Interviewer: The target is an ABM domain-containing protein from Streptosporangiales: MSLFVVRSRVREESVPAVEAGIDRMISALTHEAPEGVRYAYCKLPDGVTFMALLELAEGTENPLPGIAACREFQENLRNHWIDQPQAPAPEPLEVVGSFGLFE

The starting nanobody, numbered sequentially rather than by an antibody scheme, is: QVQLQESGGGLVQPGGSLRLSCAASGLTSKYYSMSWYRQAPGKERELVATTSSSDGSTQYADSVKGRFTISRDNAKNTVSLQMNSLKPEDTAVYYCNLFDLGGVFPKDYWGQGTQVTVSS

Predicted starting complex, target first:
Amino acid sequence: MSLFVVRSRVREESVPAVEAGIDRMISALTHEAPEGVRYAYCKLPDGVTFMALLELAEGTENPLPGIAACREFQENLRNHWIDQPQAPAPEPLEVVGSFGLFE
Amino acid sequence: QVQLQESGGGLVQPGGSLRLSCAASGLTSKYYSMSWYRQAPGKERELVATTSSSDGSTQYADSVKGRFTISRDNAKNTVSLQMNSLKPEDTAVYYCNLFDLGGVFPKDYWGQGTQVTVSS
């Protein structure tokens, strides 16, 4: 099982559009219900930094690029990054312990 | 690893035309967008035109609409920018970008740039 995190900062004026895109993407994921993926998108207390968490079951290819709302979200998100046009780098995480998450 | 090679830059008079080309190698994803950016001395890099692999949609900066046309050849993984009615303010280094939506998370790839100079 693989777990990744990506952090991105967006312009303050873009936050409502980013949140609307997240809502559309999560709605599409909920409807499609792909197997072997868990995904969360969080906003940090500064109101402009977002964290995406992606968990892939062993042997699972990331299904998100095959879902139109997910592609649209990622393409639009790049227009809102403060550090545009550079994509934030994903960081692999090692789960040291968990309860009810990452299981 | 994806690598991008731009070509087609040069010196042209105002009102002239140039065609830029960018070839991608090492691409394994079927979901990506390709774009042209430009950067004039002392200015920030700006988007000029973009096209998506998934639906072929295009977008242009307002300053180039009607003058520039982005097109792609999927068989050769090549994108081109036809630049007509060139103006001195179009003078910049033009960079090819590929935004790969595959893999775990999206990733940007950049070419080395090609100089376009519009001068009488």
């Amino acid at each position: 099982m693989s777990l990744f995190v990506v952090r991105s900062r967006v312009r303050e004026e873009s936050v409502p559009a980013v949140e609307a895109g997240i809502d559309r993407m999560i709605s599409a994921l909920t409807h499609e219900a792909p197997e072997g993926v868990r995904y969360a998108y969080c906003k940090l207390p500064d109101g402009v930094t977002f964290m995406a968490l992606l968990e892939l079951a062993e042997g699972t290819e990331n299904p998100l690029p095959g879902i139109a709302a997910c592609r649209e979200f990622q393409e639009n998100l790049r227009n809102h990054w403060i550090d545009q046009p550079q994509a934030p780098a994903p960081e692999p995480l090692e789960v040291v312990g968990s309860f009810g998450l990452f299981e | 690893q994806v690598q991008l090679q731009e070509s087609g830059g040069g010196l042209v008079q105002p009102g002239g035309s140039l065609r830029l080309s960018c070839a991608a190698s090492g691409l394994t994803s079927k979901y990506y967008s390709m774009s042209w950016y430009r950067q004039a001395p002392g200015k920030e890099r700006e988007l000029v035109a973009t096209t998506s692999s998934s639906d072929g949609s295009t977008q242009y900066a307002d300053s180039v609409k009607g003058r520039f046309t982005i097109s792609r050849d999927n068989a050769k993984n090549t994108v081109s920018l036809q630049m007509n009615s060139l103006k001195p303010e179009d003078t910049a280094v033009y960079y090819c970008n590929l935004f790969d939506l595959g893999g775990v998370f999206p990733k940007d790839y950049w070419g080395q740039g090609t100089q376009v100079t519009v001068s009488s």

Designer: All structures and outcomes here are computed predictions, with nothing measured at the bench.

Interviewer: The first mutant is Y31R/N97I/G102L/F105Y. What do the original residues touch?

Designer: In CDR1, Y31 lies against the target's P65, G66 and R71. In CDR3, N97 hydrogen-bonds to target R78, G102 grazes P65, and F105 rests on the target's F4, V6, A52, L54 and P90. Predicted affinity is far lower, and the nanobody has no reliable placement. With these changes bundled, none can be singled out.

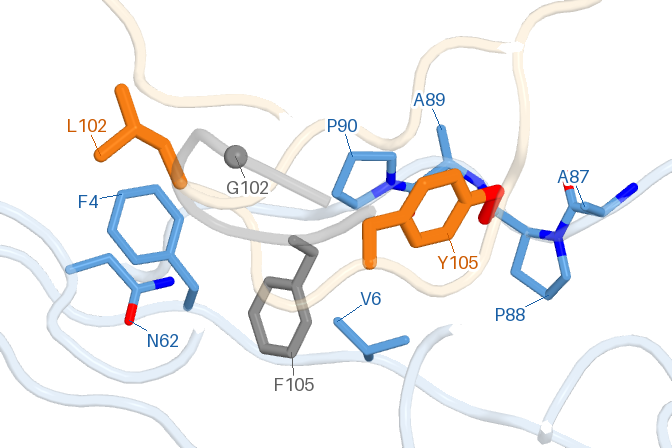
F105Y and G102L near target F4, V6, N62 and P90, with old side chains gray, new ones orange and target residues blue. Throughout, dashed lines are the polar contacts of just the one model drawn; the text goes by what most predictions agree on, which may be fewer bonds.

Interviewer: What about Y31F/G102A/V104Y/D108T, again on the starting design?

Designer: V104 touches target F4, and its backbone hydrogen-bonds to N62. D108 forms a salt bridge with target R78 and a hydrogen bond to the A87 backbone. This is a large predicted loss, leaving the complex uncertain. Removing the aspartate's charge could contribute, as could crowding from tyrosine.

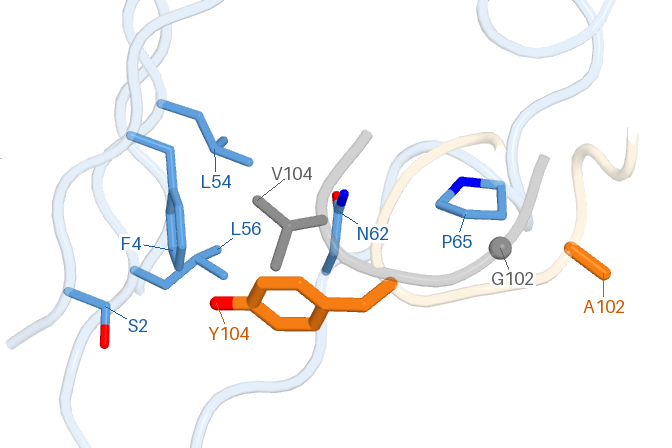
V104Y and G102A with target F4, L54, N62 and P65.

Interviewer: And S52A/S54W/F105I/P106G?

Designer: In CDR2, S52 hydrogen-bonds to target E75 and S54 touches R71. F105 occupies its hydrophobic patch, and P106 meets target Q74. The mutant is predicted to bind better and becomes the parent, the design that further changes build on.

W54 lies against target R71, I105 touches V6, W81, P88 and A89, and the G106 backbone hydrogen-bonds to Q74. Binder V104 now reaches target L54 and P90, but gives up its bond to N62. Binder A52 has no lasting contact, and framework Y37 loses its bond to R78. CDR3 may be settling into a better fit, though no single change can take the credit.

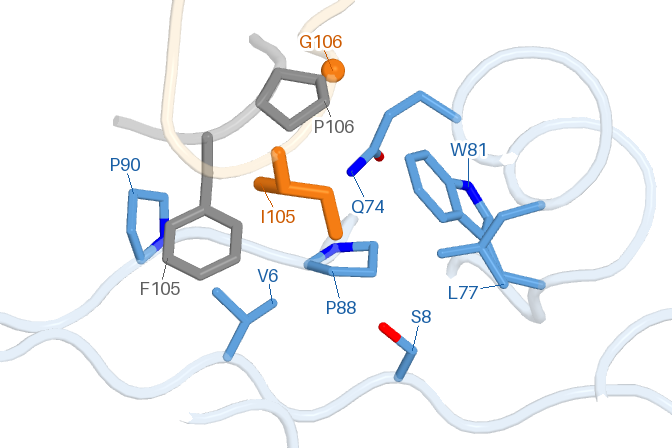
F105I and P106G with target V6, Q74, W81, P88 and P90.

Interviewer: How does S33R/W54L/G103R/D108L compare with that parent?

Designer: S33 in CDR1 only brushes target E75 and R78. W54 contacts R71, the G103 backbone hydrogen-bonds to N62, and D108 pairs with R78. It is predicted to bind far worse, with no dependable arrangement. Adding arginines while removing an acid may suit this arginine-bearing surface poorly.

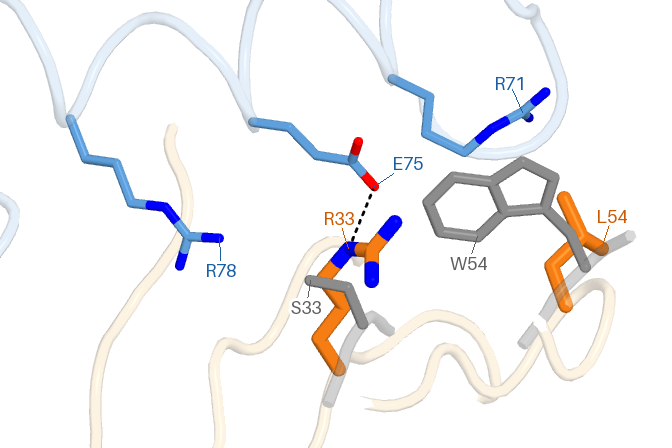
S33R and W54L with target R71, E75 and R78.

Interviewer: What does V104N do alone?

Designer: The valine sits among the target's F4, L54 and P90. Predicted affinity is much lower, and the model cannot place the binder with confidence. Asparagine is similar in size but polar, so it probably pays for shedding water against a greasy patch that offers few hydrogen bonds in return.

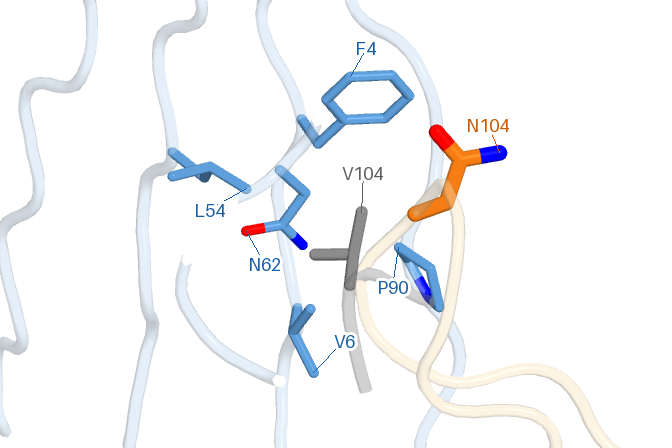
V104N with target F4, V6, L54, N62 and P90.

Interviewer: And G102L by itself?

Designer: G102 makes only glancing contact with target N62 and P65. The result is a large predicted loss, with no convincing complex. Those faint contacts don't explain it. The loop may need a backbone shape that glycine adopts easily, or may have no room for leucine.

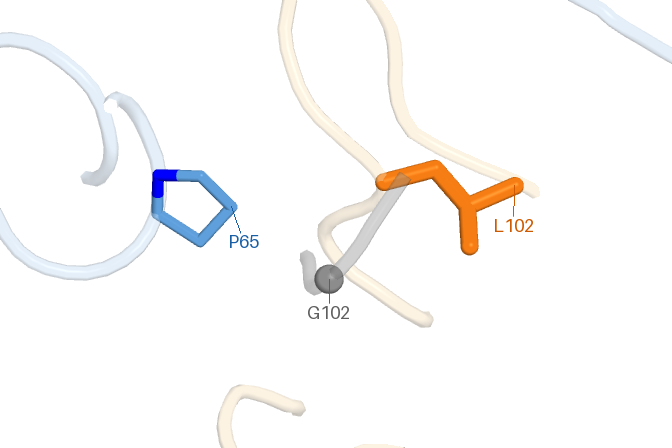
G102L beside target P65.

Interviewer: What happens with Y31S?

Designer: In the parent, the tyrosine covers target P65 and G66. This mutant is predicted to bind worse. It still docks, but serine just skims P65. A broad ring probably covers this flat proline and glycine surface in a way that a short side chain cannot.

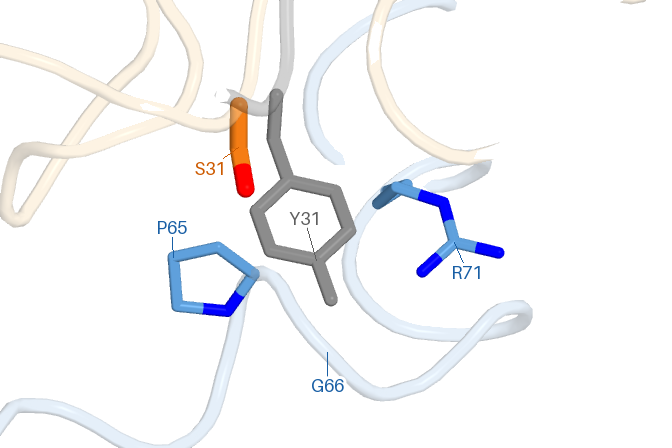
Y31S with target P65, G66 and R71.

Interviewer: How about D108L alone?

Designer: That replaces the aspartate paired with target R78. Predicted affinity is far lower, and no trustworthy binding mode emerges. Leucine cannot form a salt bridge, which suggests that the charge pair helps anchor CDR3. This change alone could account for the loss seen with S33R/W54L/G103R/D108L.

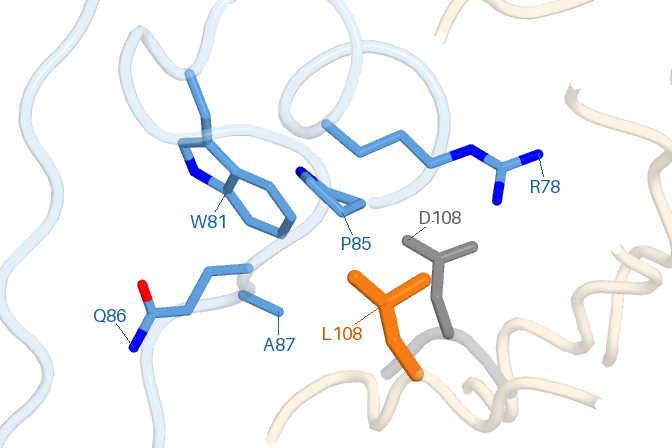
D108L with target R78, W81, P85 and A87.

Interviewer: What does W54D do in CDR2?

Designer: The tryptophan lies against target R71. Predicted affinity is essentially unchanged, so the parent keeps W54. The aspartate forms a salt bridge with R71, while binder F99 picks up target W81 and L101 picks up E75. An arginine can engage either an aromatic face or an acid, and here the two seem to serve about equally.

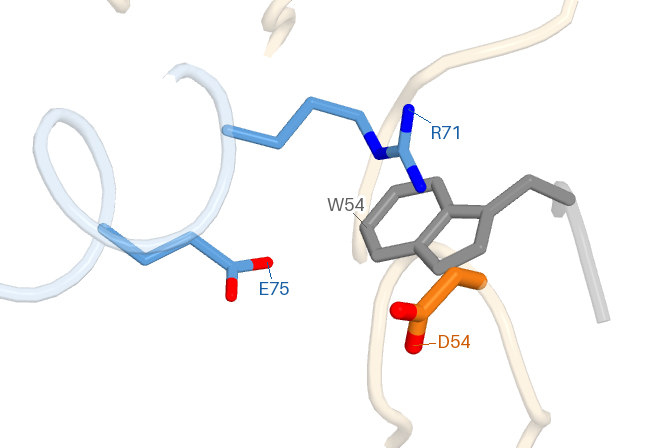
W54D with target R71 and E75.

Interviewer: And D108V?

Designer: This also replaces the salt-bridge partner of target R78. It brings a large predicted loss and leaves the docking unresolved. Valine is smaller than leucine and fares similarly, so the missing carboxylate is a likelier cause than bulk.

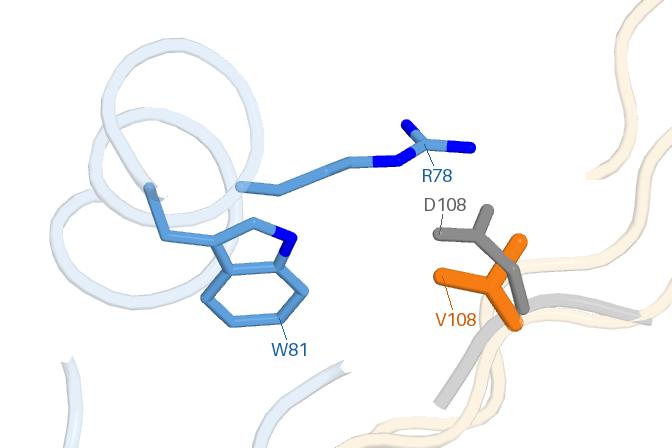
D108V laid onto the parent's pose, with target R78 and W81.

Interviewer: What about Y31S/N97D/L101Y/G102V?

Designer: Y31 covers target P65 and G66, N97 hydrogen-bonds to R78, L101 in CDR3 touches R71 and Q74, and G102 brushes N62 and P65. The mutant is predicted to bind much worse, with no credible placement. Y31S is already costly, and valine at 102 may pose the same problem as leucine, but the combination hides each change's effect.

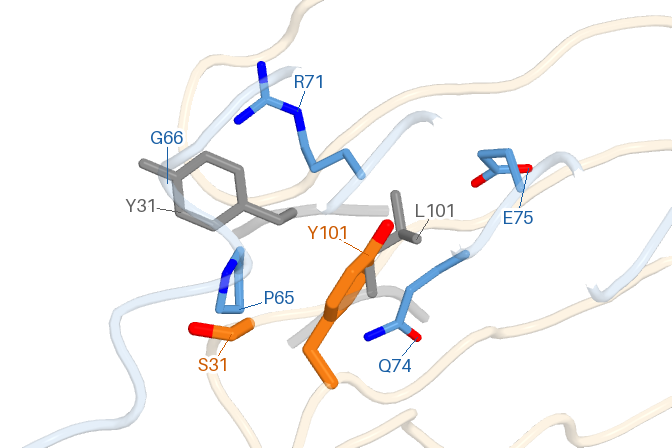
L101Y and Y31S with target P65, G66, R71, Q74 and E75.

Interviewer: What if L101Y is made alone?

Designer: The leucine rests against R71 and Q74 on a target helix. Here there is a predicted gain, and this mutant becomes the parent. Tyrosine keeps both contacts and adds a hydrogen bond to target E75, while binder F99 loses touch with E75. A ring tipped with a hydroxyl likely suits these long polar side chains, lying along their carbon stems while bonding to the acid. A helpful change can evidently be masked by the others in a mutant.

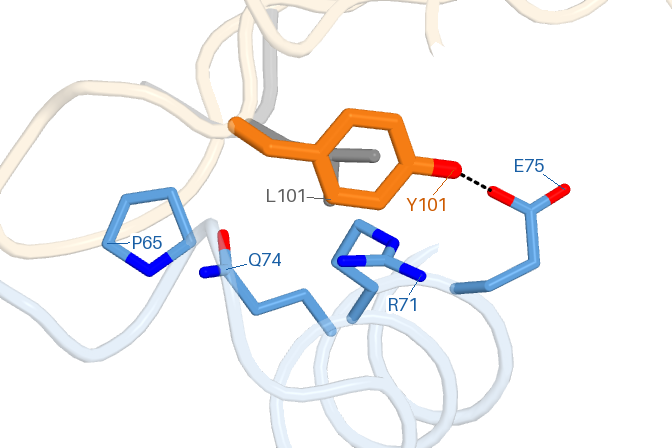
L101Y with target P65, R71, Q74 and E75.

Interviewer: With Y101 carried forward, what does G106T do?

Designer: G106 hydrogen-bonds to target Q74 through its backbone. With threonine, predicted affinity is far lower and the binder's position is uncertain. A branched side chain may crowd the loop or distort that backbone. The starting design docks with proline here, so glycine is not the only residue that can fit in some setting.

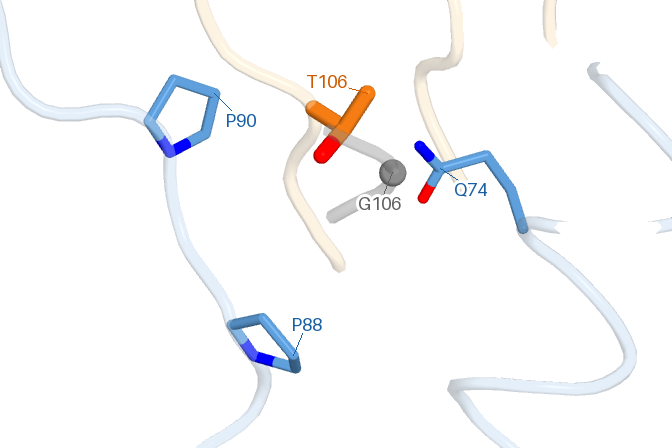
G106T with target Q74, P88 and P90.

Interviewer: And A52R/F99L/Y101L/V104L?

Designer: Binder A52 has no stable partner. F99 in CDR3 touches target Q74 and R78, Y101 contacts R71, Q74 and E75, and V104 meets F4, L54 and P90. This one is predicted to bind worse, though it still docks.

R52 forms a salt bridge with target E75, L99 touches E75 and R78, and L101 touches Q74 and E75. L104 extends to target V6 and Y39, and its backbone bonds to Q74. However, the Y101 hydrogen bond is gone, as are the backbone bonds from G103 to N62 and G106 to Q74. The new contacts apparently don't compensate, and undoing L101Y probably contributes.

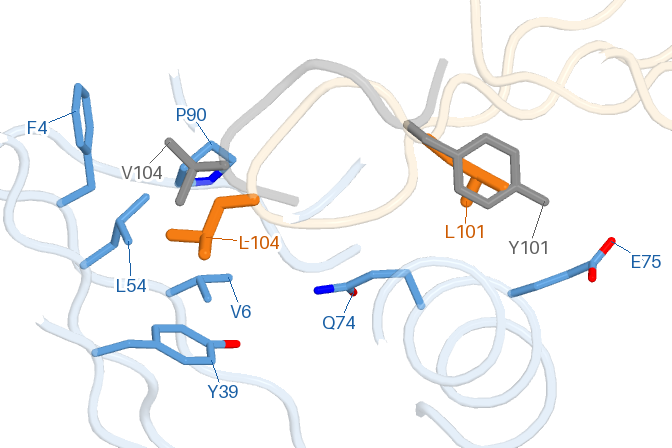
V104L and Y101L with target F4, V6, Y39, L54, Q74 and E75.

Interviewer: What about F99I?

Designer: The phenylalanine lies against target Q74 and R78. The predicted loss is large, and no reliable complex forms. Leucine at 99 still allows docking in the previous mutant, so losing the ring may not be the whole story. Isoleucine branches next to the backbone, which may fit poorly here.

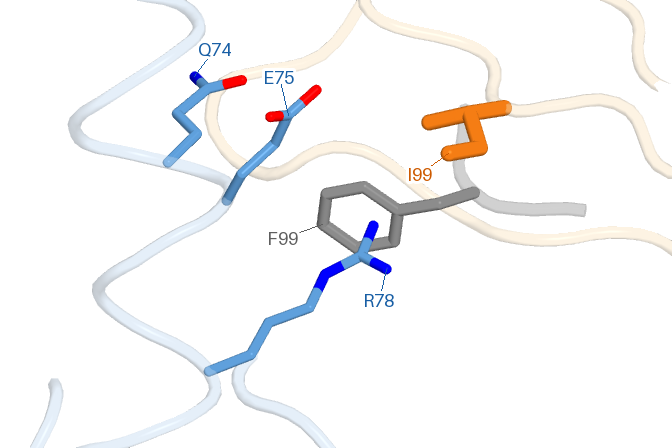
F99I with target Q74, E75 and R78.

Interviewer: How does W54L/Y101E/G103L/G106S fare?

Designer: W54 touches target R71, Y101 hydrogen-bonds to E75, and the G103 and G106 backbones bond to N62 and Q74. It is predicted to bind far worse, without a settled orientation. Glutamate could repel target E75, and replacing the glycines could strain the loop, but these effects cannot be separated.

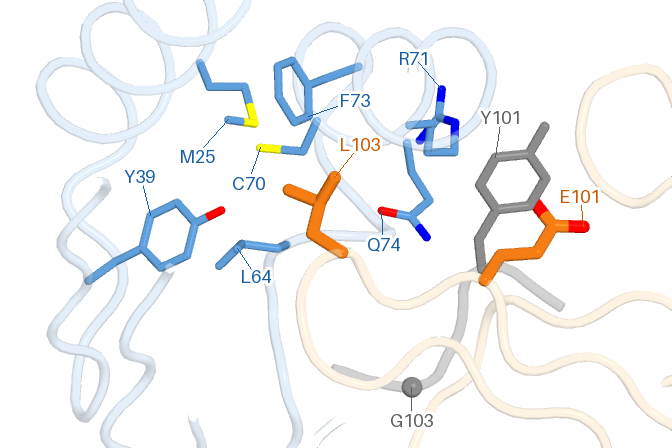
Y101E and G103L with target Y39, L64, R71, F73 and Q74.

Interviewer: And Y31D/Y101W/V104I/G106K?

Designer: Y31 covers target P65, G66 and R71, Y101 bonds to E75, V104 sits in the hydrophobic patch, and G106 bonds to Q74. Predicted affinity is much lower, and the docking is again unclear. Positions 31 and 106 are each sensitive to a single change, making them plausible causes, so this says little about W101 or I104 individually.

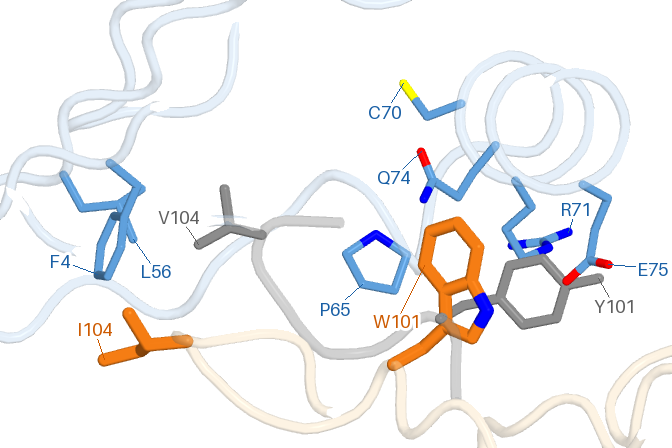
Y101W and V104I with target F4, P65, R71, Q74 and E75.

Interviewer: Which design comes out best overall?

Designer: The one carrying S52A/S54W/L101Y/F105I/P106G. It is predicted to bind far better than the start, with a confidently modelled interface: QVQLQESGGGLVQPGGSLRLSCAASGLTSKYYSMSWYRQAPGKERELVATTASWDGSTQYADSVKGRFTISRDNAKNTVSLQMNSLKPEDTAVYYCNLFDYGGVIGKDYWGQGTQVTVSS

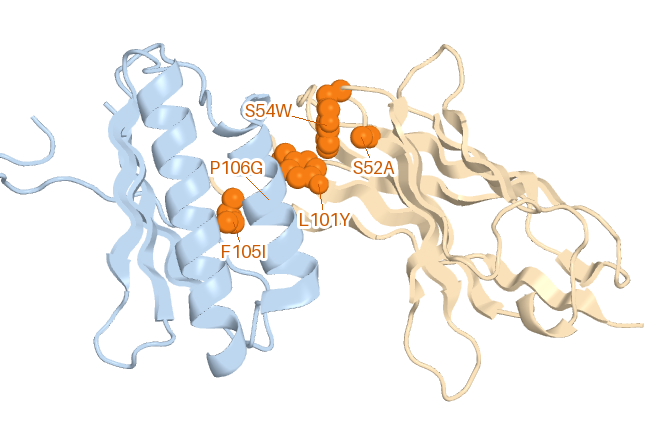
The final complex, with the target pale blue, the binder pale orange and side chains that differ from the start as orange spheres.

Interviewer: So what does this target want from a binder?

Designer: The predictions favor a CDR3 that serves both a hydrophobic patch and a polar helix. For the patch, they favor nonpolar side chains: V104 against target F4, L54 and P90, and I105 against V6, P88 and A89, although I105 arrives only alongside other changes.

Along the helix, they favor an acid at binder 108 for target R78, supported by a hydrogen bond from N97. They also favor phenylalanine at 99 against Q74 and R78, and tyrosine at 101 to reach E75. Outside CDR3, Y31 covers target P65 and G66, while either tryptophan or aspartate at 54 suits R71.

The favored loop keeps glycines at 102, 103 and 106, the latter two bonding through their backbones to target N62 and Q74, though 103 is never changed alone. The changes to avoid are a hydrophobic residue at 108, a polar one like asparagine at 104, serine at 31, isoleucine at 99, and added bulk such as leucine at 102 or threonine at 106.